A minibinder against a STAS/SEC14 domain-containing protein from Microscilla

The binder covered a patch of the target formed by an acidic stretch, running from a loop into a helix, and a second helical stretch bearing both hydrophobic and polar side chains. All structures and binding effects described here were computed, and none was measured.

Target: MLQELFNSDFCTISFNKSQQNIQIAWQTPPVAIENQDFKDSLSQLVLVIEAYQPVSLIINAEYFNFTIEPELQEWYQQNIITKYLEANIKKIGIIKPQDFVTGLSMEQMFKAVVSSGKISLSFFNDIDAVNDWLNEQEIAA

Starting binder, 94 residues: SEEEELLEKALKALEKAMKKFKKGEVTPEDIEEVQEALQELIEERIKRDPVFAYLYEFLEKARGGSPKQVLEAYFLVLSTLDPASRERLRAIRQ

Predicted complex (target, then binder):
């Protein structure tokens, strides 16, 4: 079902052809994640998005343990969100991190995206909830 | 201005709490002093820019966490409210 396209200490990136979504799943790395590791991982995500043209993105942040400080959030907005919009991604489902402060920083980072209305973005407790949400609107339309 | 005074109060409270945290000496009272200073600062900011009201929710969600978790949330809130303080905040964290 999922085709793994990229694997590192920090994340895996997979494509689901039937659902036309890309899933990035953050992992528990052997060393603490740093700003550059975050940037490198997301640069890979952009390359995969450009190659596979998904309609939606799943961000599995369950094991993500890294507070995204405002400066890095600004980088993400300028360099990654712009690429989501260019690729015409319509929906982003996020599985909440277990680490509370990491979750706050992610909520903050995506606040402008949610307010813009250009991408439908929501947080969920697990992958089943995300998949139900992604499939529910596809079926109902 | 009132907001500038409140900002300085919050930065000093965070610096004090962080110095004690690094020594393993931070107390619940130290944390609460920062929490209260941040609540006052957010309340003042909301008067001119209500978009920041969500930061109250961040503080409430952080309440009761470990000292490390709560202090990280405080850095996030202050760095959001005052971009000009980001260099000072990095120095406090180190």
């Amino acid at each position: 079902m999922l085709q793994e396209l990229f694997n590192s200490d920090f994340c895996t990136i997979s494509f689901n052809k039937s659902q036309q979504n890309i899933q990035i799943a953050w992992q528990t790395p052997p060393v603490a994640i740093e700003n550059q590791d975050f940037k490198d991982s997301l640069s890979q995500l952009v390359l995969v998005i450009e190659a596979y043209q998904p309609v939606s993105l799943i961000i599995n942040a369950e094991y993500f343990n890294f507070t995204i400080e405002p400066e890095l959030q600004e980088w993400y907005q300028q360099n990654i969100i712009t690429k989501y919009l260019e690729a015409n991604i319509k929906k982003i489902g996020i599985i909440k991190p277990q680490d509370f402060v990491t979750g706050l920083s992610m909520e903050q980072m995506f606040k402008a995206v949610v307010s813009s209305g250009k991408i439908s973005l929501s947080f969920f407790n697990d992958i089943d909830a995300v998949n139900d949400w992604l499939n529910e609107q596809e079926i109902a339309a | 201005s009132e907001e500038e005074e409140l900002l300085e109060k919050a930065l000093k409270a965070l610096e004090k709490a962080m110095k004690k945290f690094k020594k393993g000496e931070v107390t619940p009272e130290d944390i609460e002093e920062v929490q209260e200073a941040l609540q006052e600062l957010i309340e003042e900011r909301i008067k001119r820019d209500p978009v920041f009201a969500y930061l109250y929710e961040f503080l409430e969600k952080a309440r009761g966490g470990s000292p490390k978790q709560v202090l990280e949330a405080y850095f996030l809130v202050l760095s959001t409210l005052d971009p000009a303080s980001r260099e000072r905040l990095r120095a406090i964290r180190q």

At the start, binder helix 3 lay along target Phe100, Leu104, Glu107, Gln108 and Lys111. Helix 4 met target Pro70, Val101, Leu104, Ser105 and Gln108, while arginines in helix 5 paired with target Glu69, Glu71 and Glu74. Each variant was made from the best design so far, called the parent, and compared with it. Replacements always refer to the binder.

1. The Val51→Ala/Ala62→Trp variant was predicted to bind far worse than the parent. In helix 3, Val51 had made no steady contact and Ala62 had only grazed target Phe100. The variant could not be placed reliably. Tryptophan may have been too bulky, but neither replacement was tested alone.

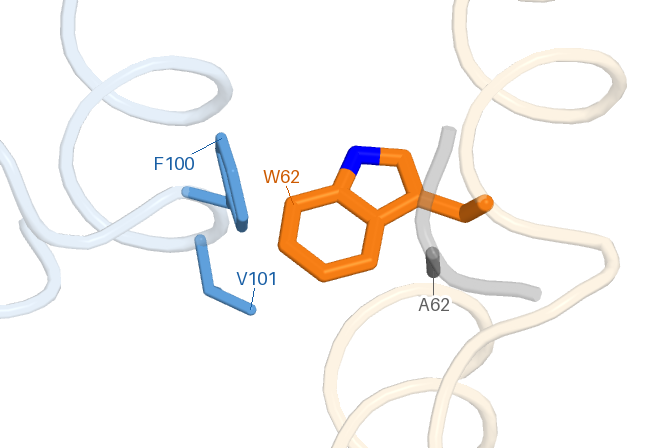
Ala62→Trp near target Phe100 and Val101, with the old side chain gray, the new one orange and target residues blue. The close-ups each come from a single predicted structure, whose polar contacts are dashed; the text follows the consensus of the predictions, so the two can differ.

2. Lys61→Arg gave a large gain in predicted affinity and was carried forward. This helix 3 residue kept its contact with target Phe100 and its salt bridge to Glu107, though it no longer touched Leu104. Arginine's flat, charged end may suit a site with both an aromatic ring and a carboxylate.

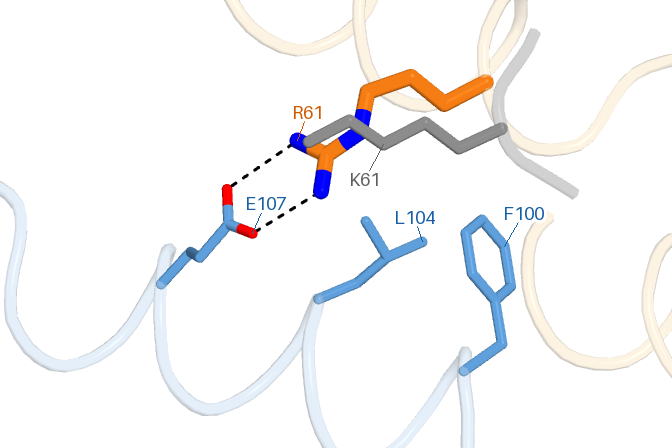
Lys61→Arg with target Phe100, Leu104 and Glu107.

3. The Leu55→Phe/Arg61→Ser variant was modelled as a far weaker binder, with no dependable pose. Leu55, in helix 3, had only brushed target Gln108. Serine is too short and uncharged to reproduce arginine's bridge to target Glu107, a plausible cause, although the phenylalanine may have contributed.

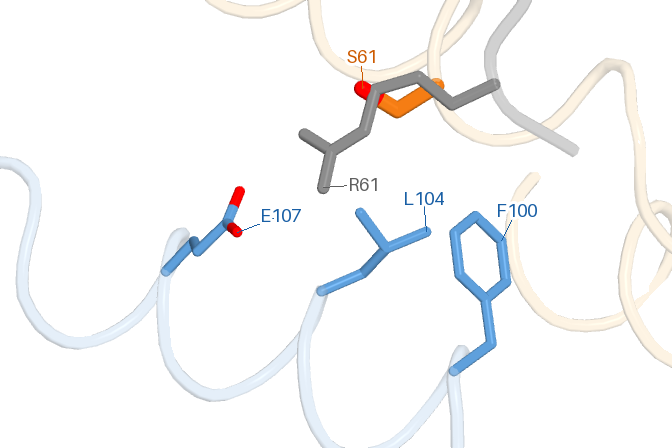
Arg61→Ser with target Phe100, Leu104 and Glu107.

4. With Arg61→Val, predicted affinity trailed the parent's by a wide margin. Valine rested against target Phe100 and Leu104 but lost the salt bridge to Glu107, and helix 4 contacts shifted. Hydrophobic contact apparently could not stand in for the charge pair.

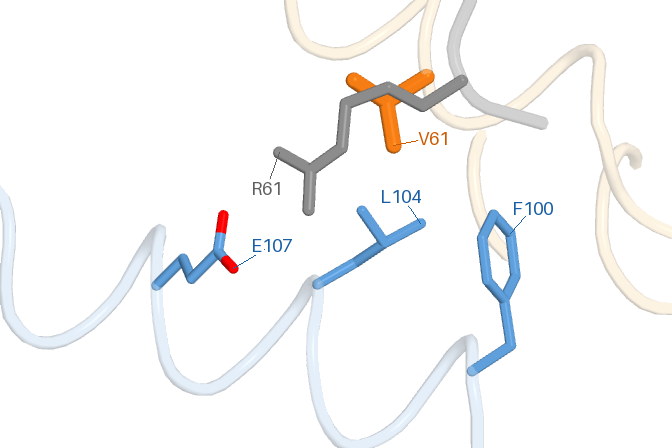
Arg61→Val with target Phe100, Leu104 and Glu107.

5. Val51→Leu was expected to bind about as tightly as the parent, which was retained. Either side chain only skimmed target Lys111, suggesting a peripheral position. Binder Arg86 lost its salt bridge to target Glu74 without evident cost.

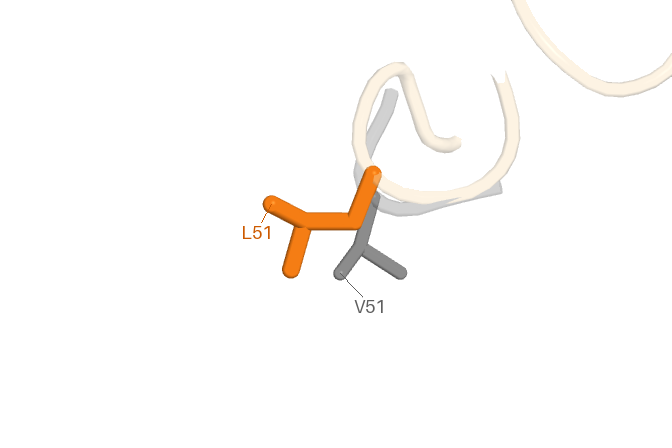
Val51→Leu, with no target residue near enough to draw.

6. The computed effect of Phe58→His/Ser79→Gly/Thr80→Val was a large reduction in binding. In the parent, Phe58 of helix 3 lay against target Leu104 and Gln108. In helix 4, Ser79 touched target Pro70 and Thr80 hydrogen-bonded to Gln108. No trustworthy pose emerged, and the three effects could not be separated.

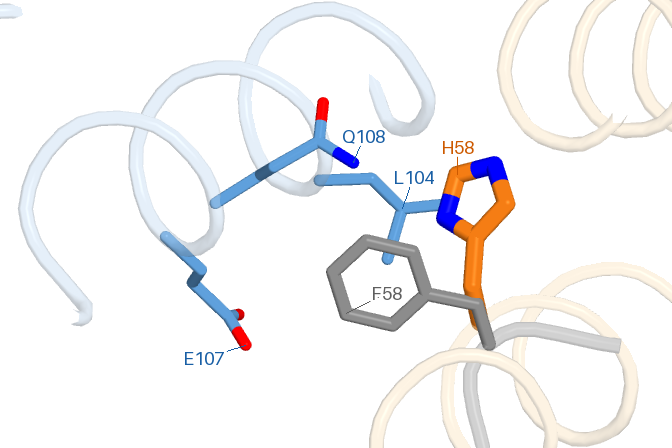
Phe58→His overlaid on the parent's pose, with target Leu104, Glu107 and Gln108.

7. The Gly65→Lys/Val77→Ile variant was predicted to bind better and became the parent. In the loop after helix 3, lysine reached target Phe100, which glycine had not steadily touched. Position 77, in helix 4, made no steady contact before or after. Lysine's long chain against the ring was the likelier explanation, but it was not isolated.

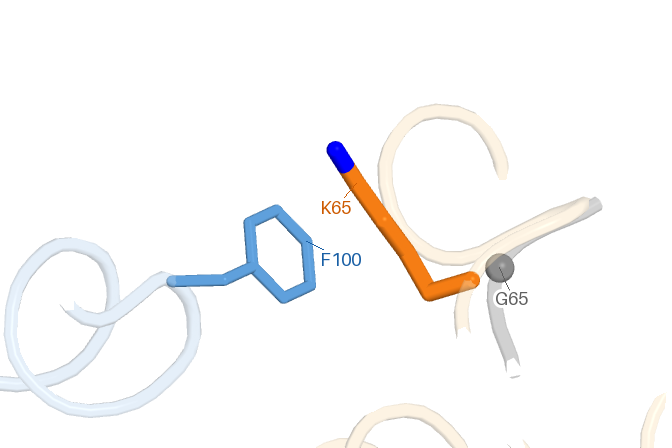
Gly65→Lys with target Phe100.

8. Lys65→Asp/Glu72→Trp brought a large loss in modelled affinity. The shorter aspartate nearly lost touch with target Phe100. In helix 4, tryptophan kept the glutamate's contact with target Val101 and added Thr67. Either reduced cover of Phe100 or the added bulk could have been responsible.

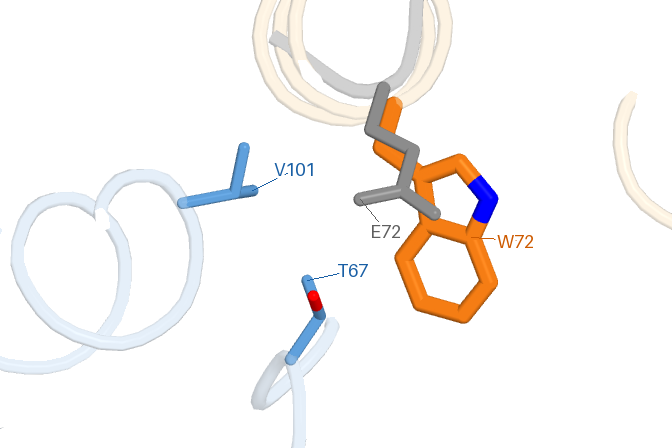
Glu72→Trp with target Thr67 and Val101.

9. The Gln35→Ala variant was essentially no different from the parent in predicted binding and was not kept. Neither side chain at this helix 2 position made steady contact with the target.

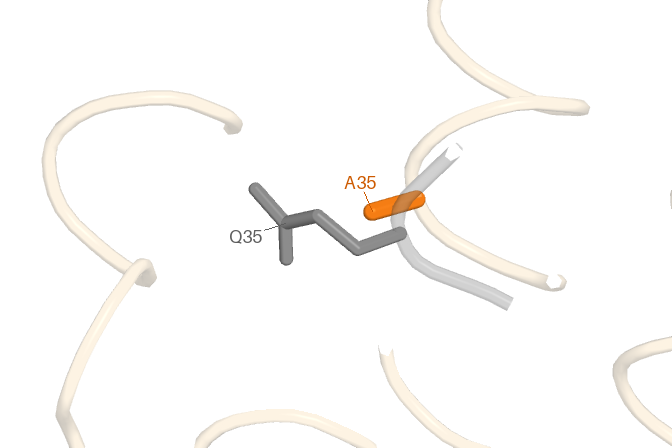
Gln35→Ala, with no target residue within drawing range.

10. For Ala62→Asn/Leu76→Ser/Ser79→Tyr, computed affinity fell far short of the parent's, and the pose was uncertain. Ala62 had by now rested against target Phe100, Leu76 of helix 4 against Pro70, Leu104 and Ser105, and Ser79 against Pro70. Losing a central hydrophobic side chain while enlarging two small ones probably spoiled the fit.

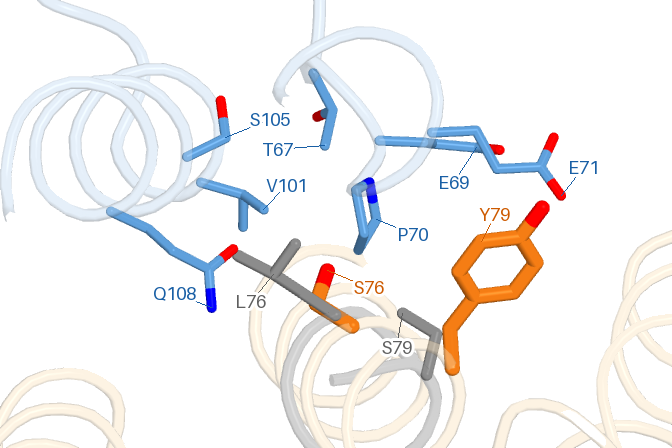
Leu76→Ser/Ser79→Tyr overlaid on the parent's pose, with target Thr67, Glu69, Pro70, Glu71, Val101, Ser105 and Gln108.

11. Tyr54→Trp/Phe58→Trp/Ser79→Gly was expected to bind more loosely. In helix 3, Trp54 still lay against target Gln108 and Lys111 but lost tyrosine's hydrogen bond to Gln108, while Trp58 added one to Glu107. Gly79 hardly reached target Pro70, and binder Leu76 lost that contact too. Thinner cover of the proline may have outweighed the new bond.

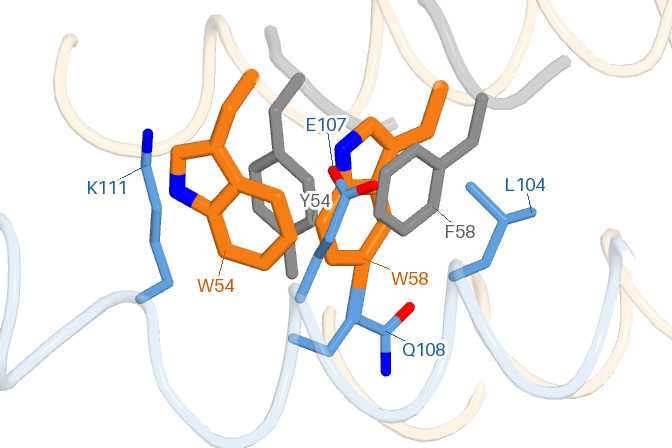
Phe58→Trp/Tyr54→Trp with target Leu104, Glu107, Gln108 and Lys111.

12. Leu76→Ala/Ser79→Ala caused a large reduction in predicted binding and left no credible pose. Both parent residues had touched target Pro70, and the leucine also reached Leu104 and Ser105. As in variant 10, shortening Leu76 was the natural suspect, but position 79 changed both times.

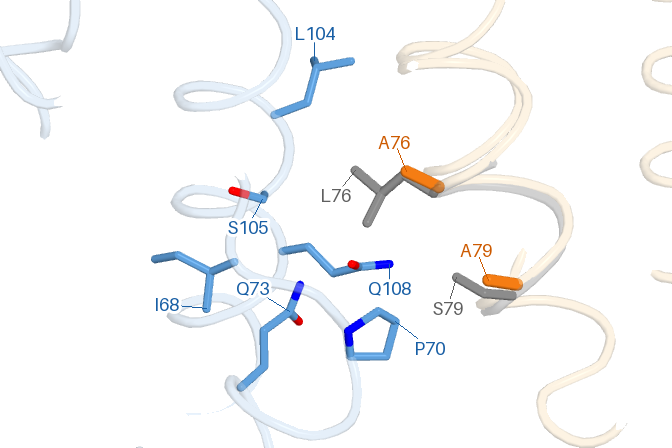
Leu76→Ala/Ser79→Ala overlaid on the parent's pose, with target Ile68, Pro70, Gln73, Leu104, Ser105 and Gln108.

13. The Phe75→Tyr variant was modelled to bind worse than the parent. In helix 4, phenylalanine had made no steady contact, whereas tyrosine leaned on target Glu69 and hydrogen-bonded to it. Binder Leu76 gained target Thr67, but binder Tyr54 lost its hydrogen bond to target Gln108, perhaps offsetting these gains.

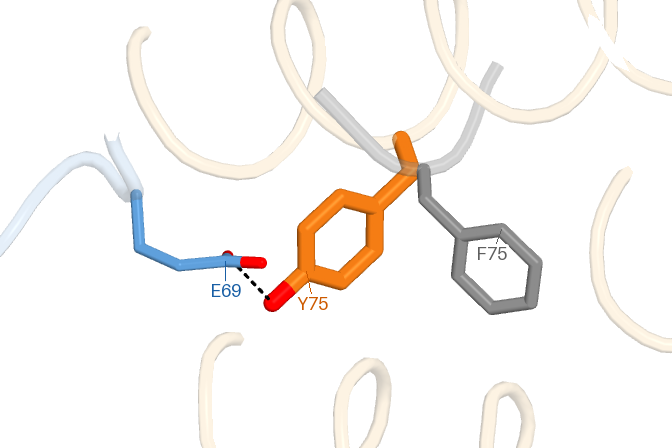
Phe75→Tyr with target Glu69.

14. Phe58→Gln/Phe75→Tyr/Thr80→Val produced a gain in predicted affinity, and all three were carried forward. Gln58 kept contact with target Leu104 and added hydrogen bonds to its backbone and to Glu107 and Gln108, as suits an amide that can both donate and accept. Tyr75 again bonded to target Glu69, and Val80 traded threonine's hydrogen bond for nonpolar contact with Gln108. Binder Leu76 left target Pro70 and Leu104, gaining Thr67 and a backbone hydrogen bond to Gln108, while binder Gln69 met target Val101. Tyr54 again lost its hydrogen bond. Since Tyr75 alone had been unfavorable, the gain presumably depended on Gln58, Val80 or the combination.

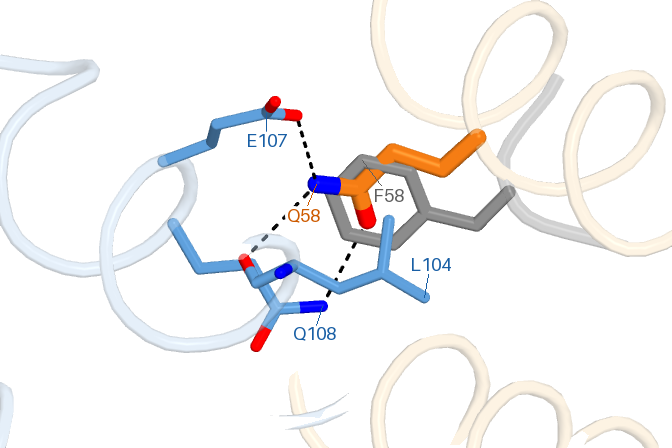
Phe58→Gln with target Leu104, Glu107 and Gln108.

15. The Leu55→Lys/Gln69→Glu variant was a much weaker binder by prediction and could not be positioned with confidence. Leu55 had only just reached target Gln108, and Gln69 in helix 4 had touched target Val101. Charge may have been unwelcome at either site, or lysine may have disturbed the binder's own packing.

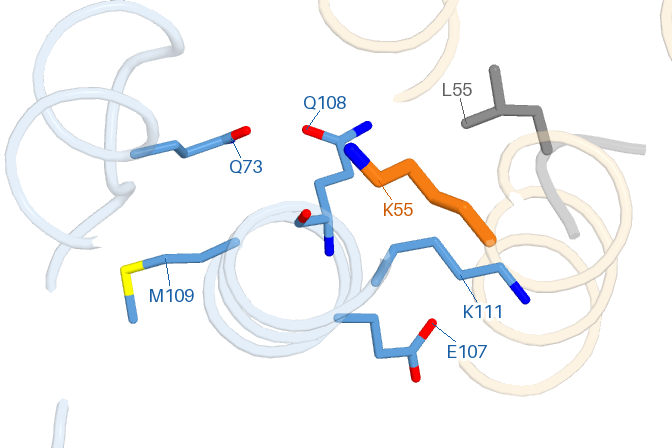
Leu55→Lys overlaid on the parent's pose, with target Gln73, Glu107, Gln108, Met109 and Lys111.

16. With Tyr54→Gln/Gln58→Met/Ile77→Ser, expected affinity lagged far behind the parent's. Met58 touched target Leu104 and Gln108 but made none of glutamine's hydrogen bonds. Gln54 kept target Lys111 and lost Gln108, and Ser77 lost isoleucine's faint contact with Gln108. The result was consistent with a role for the polar network, without isolating it.

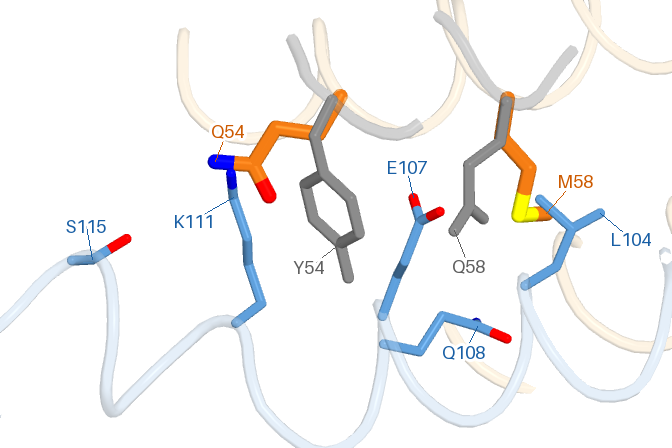
Gln58→Met/Tyr54→Gln with target Leu104, Glu107, Gln108, Lys111 and Ser115.

17. Tyr54→Asn/Arg61→Phe/Glu72→Phe was computed to bind far more loosely, with no reliable pose. The replaced residues had engaged target Gln108 and Lys111, Phe100 and Glu107, and Val101, respectively. Like serine and valine before it, Phe61 could form no salt bridge, though the other replacements may also have mattered.

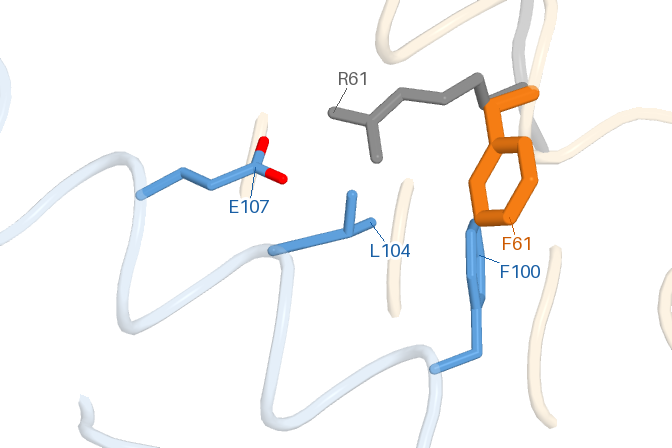
Arg61→Phe overlaid on the parent's pose, with target Phe100, Leu104 and Glu107.

18. The predicted effect of Ala62→Tyr was a large reduction in binding. Alanine had touched target Phe100, whereas tyrosine also reached Leu104 and hydrogen-bonded to the Phe100 backbone. These added contacts did not explain the loss. Together with variants 1 and 10, it suggested little room at position 62.

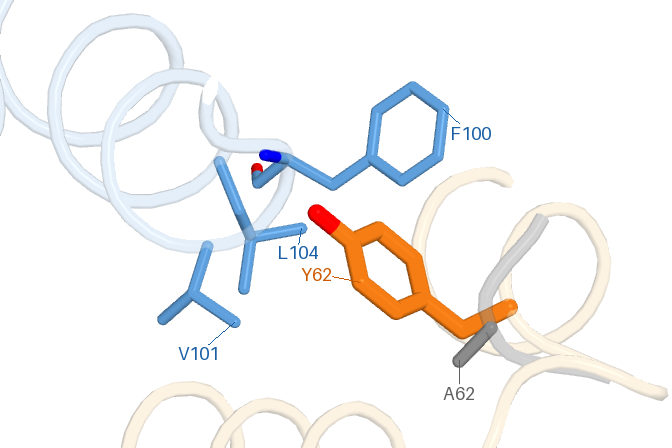
Ala62→Tyr with target Phe100, Val101 and Leu104.

The best design was variant 14, carrying Phe58→Gln/Lys61→Arg/Gly65→Lys/Phe75→Tyr/Val77→Ile/Thr80→Val. It was predicted to bind far better than the starting binder, with a confidently modelled interface.

Final binder: SEEEELLEKALKALEKAMKKFKKGEVTPEDIEEVQEALQELIEERIKRDPVFAYLYEQLERARGKSPKQVLEAYYLILSVLDPASRERLRAIRQ

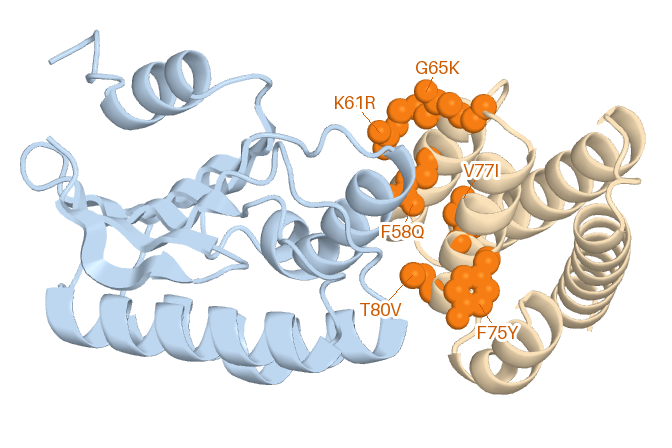
The final complex, with the target pale blue, the binder pale orange and side chains that differ from the start as orange spheres.

Against this target, the predictions favored surrounding Phe100 with binder Arg61, a small Ala62 and a long Lys65, the arginine also pairing with target Glu107. The evidence was clearest at positions 61 and 62, where single replacements were tested. Less directly, they favored a hydrogen-bonding glutamine at 58 beside target Leu104, Glu107 and Gln108, tyrosine at 54 over Gln108 and Lys111, leucine at 76 against Thr67 and Ser105, and serine at 79 against Pro70. Tyr75 and Val80 were favored only together with Gln58. Binder Gln69 and Glu72 covered target Val101, and binder Arg86, Arg90 and Arg93, never varied, met target Glu74, Glu71 and Glu69.

The predictions disfavored removing the charge at 61 or enlarging position 62. In combined replacements, they also disfavored shortening Leu76, placing aromatic rings at 72 and replacing Leu55. Extra contacts alone did not ensure better predicted binding.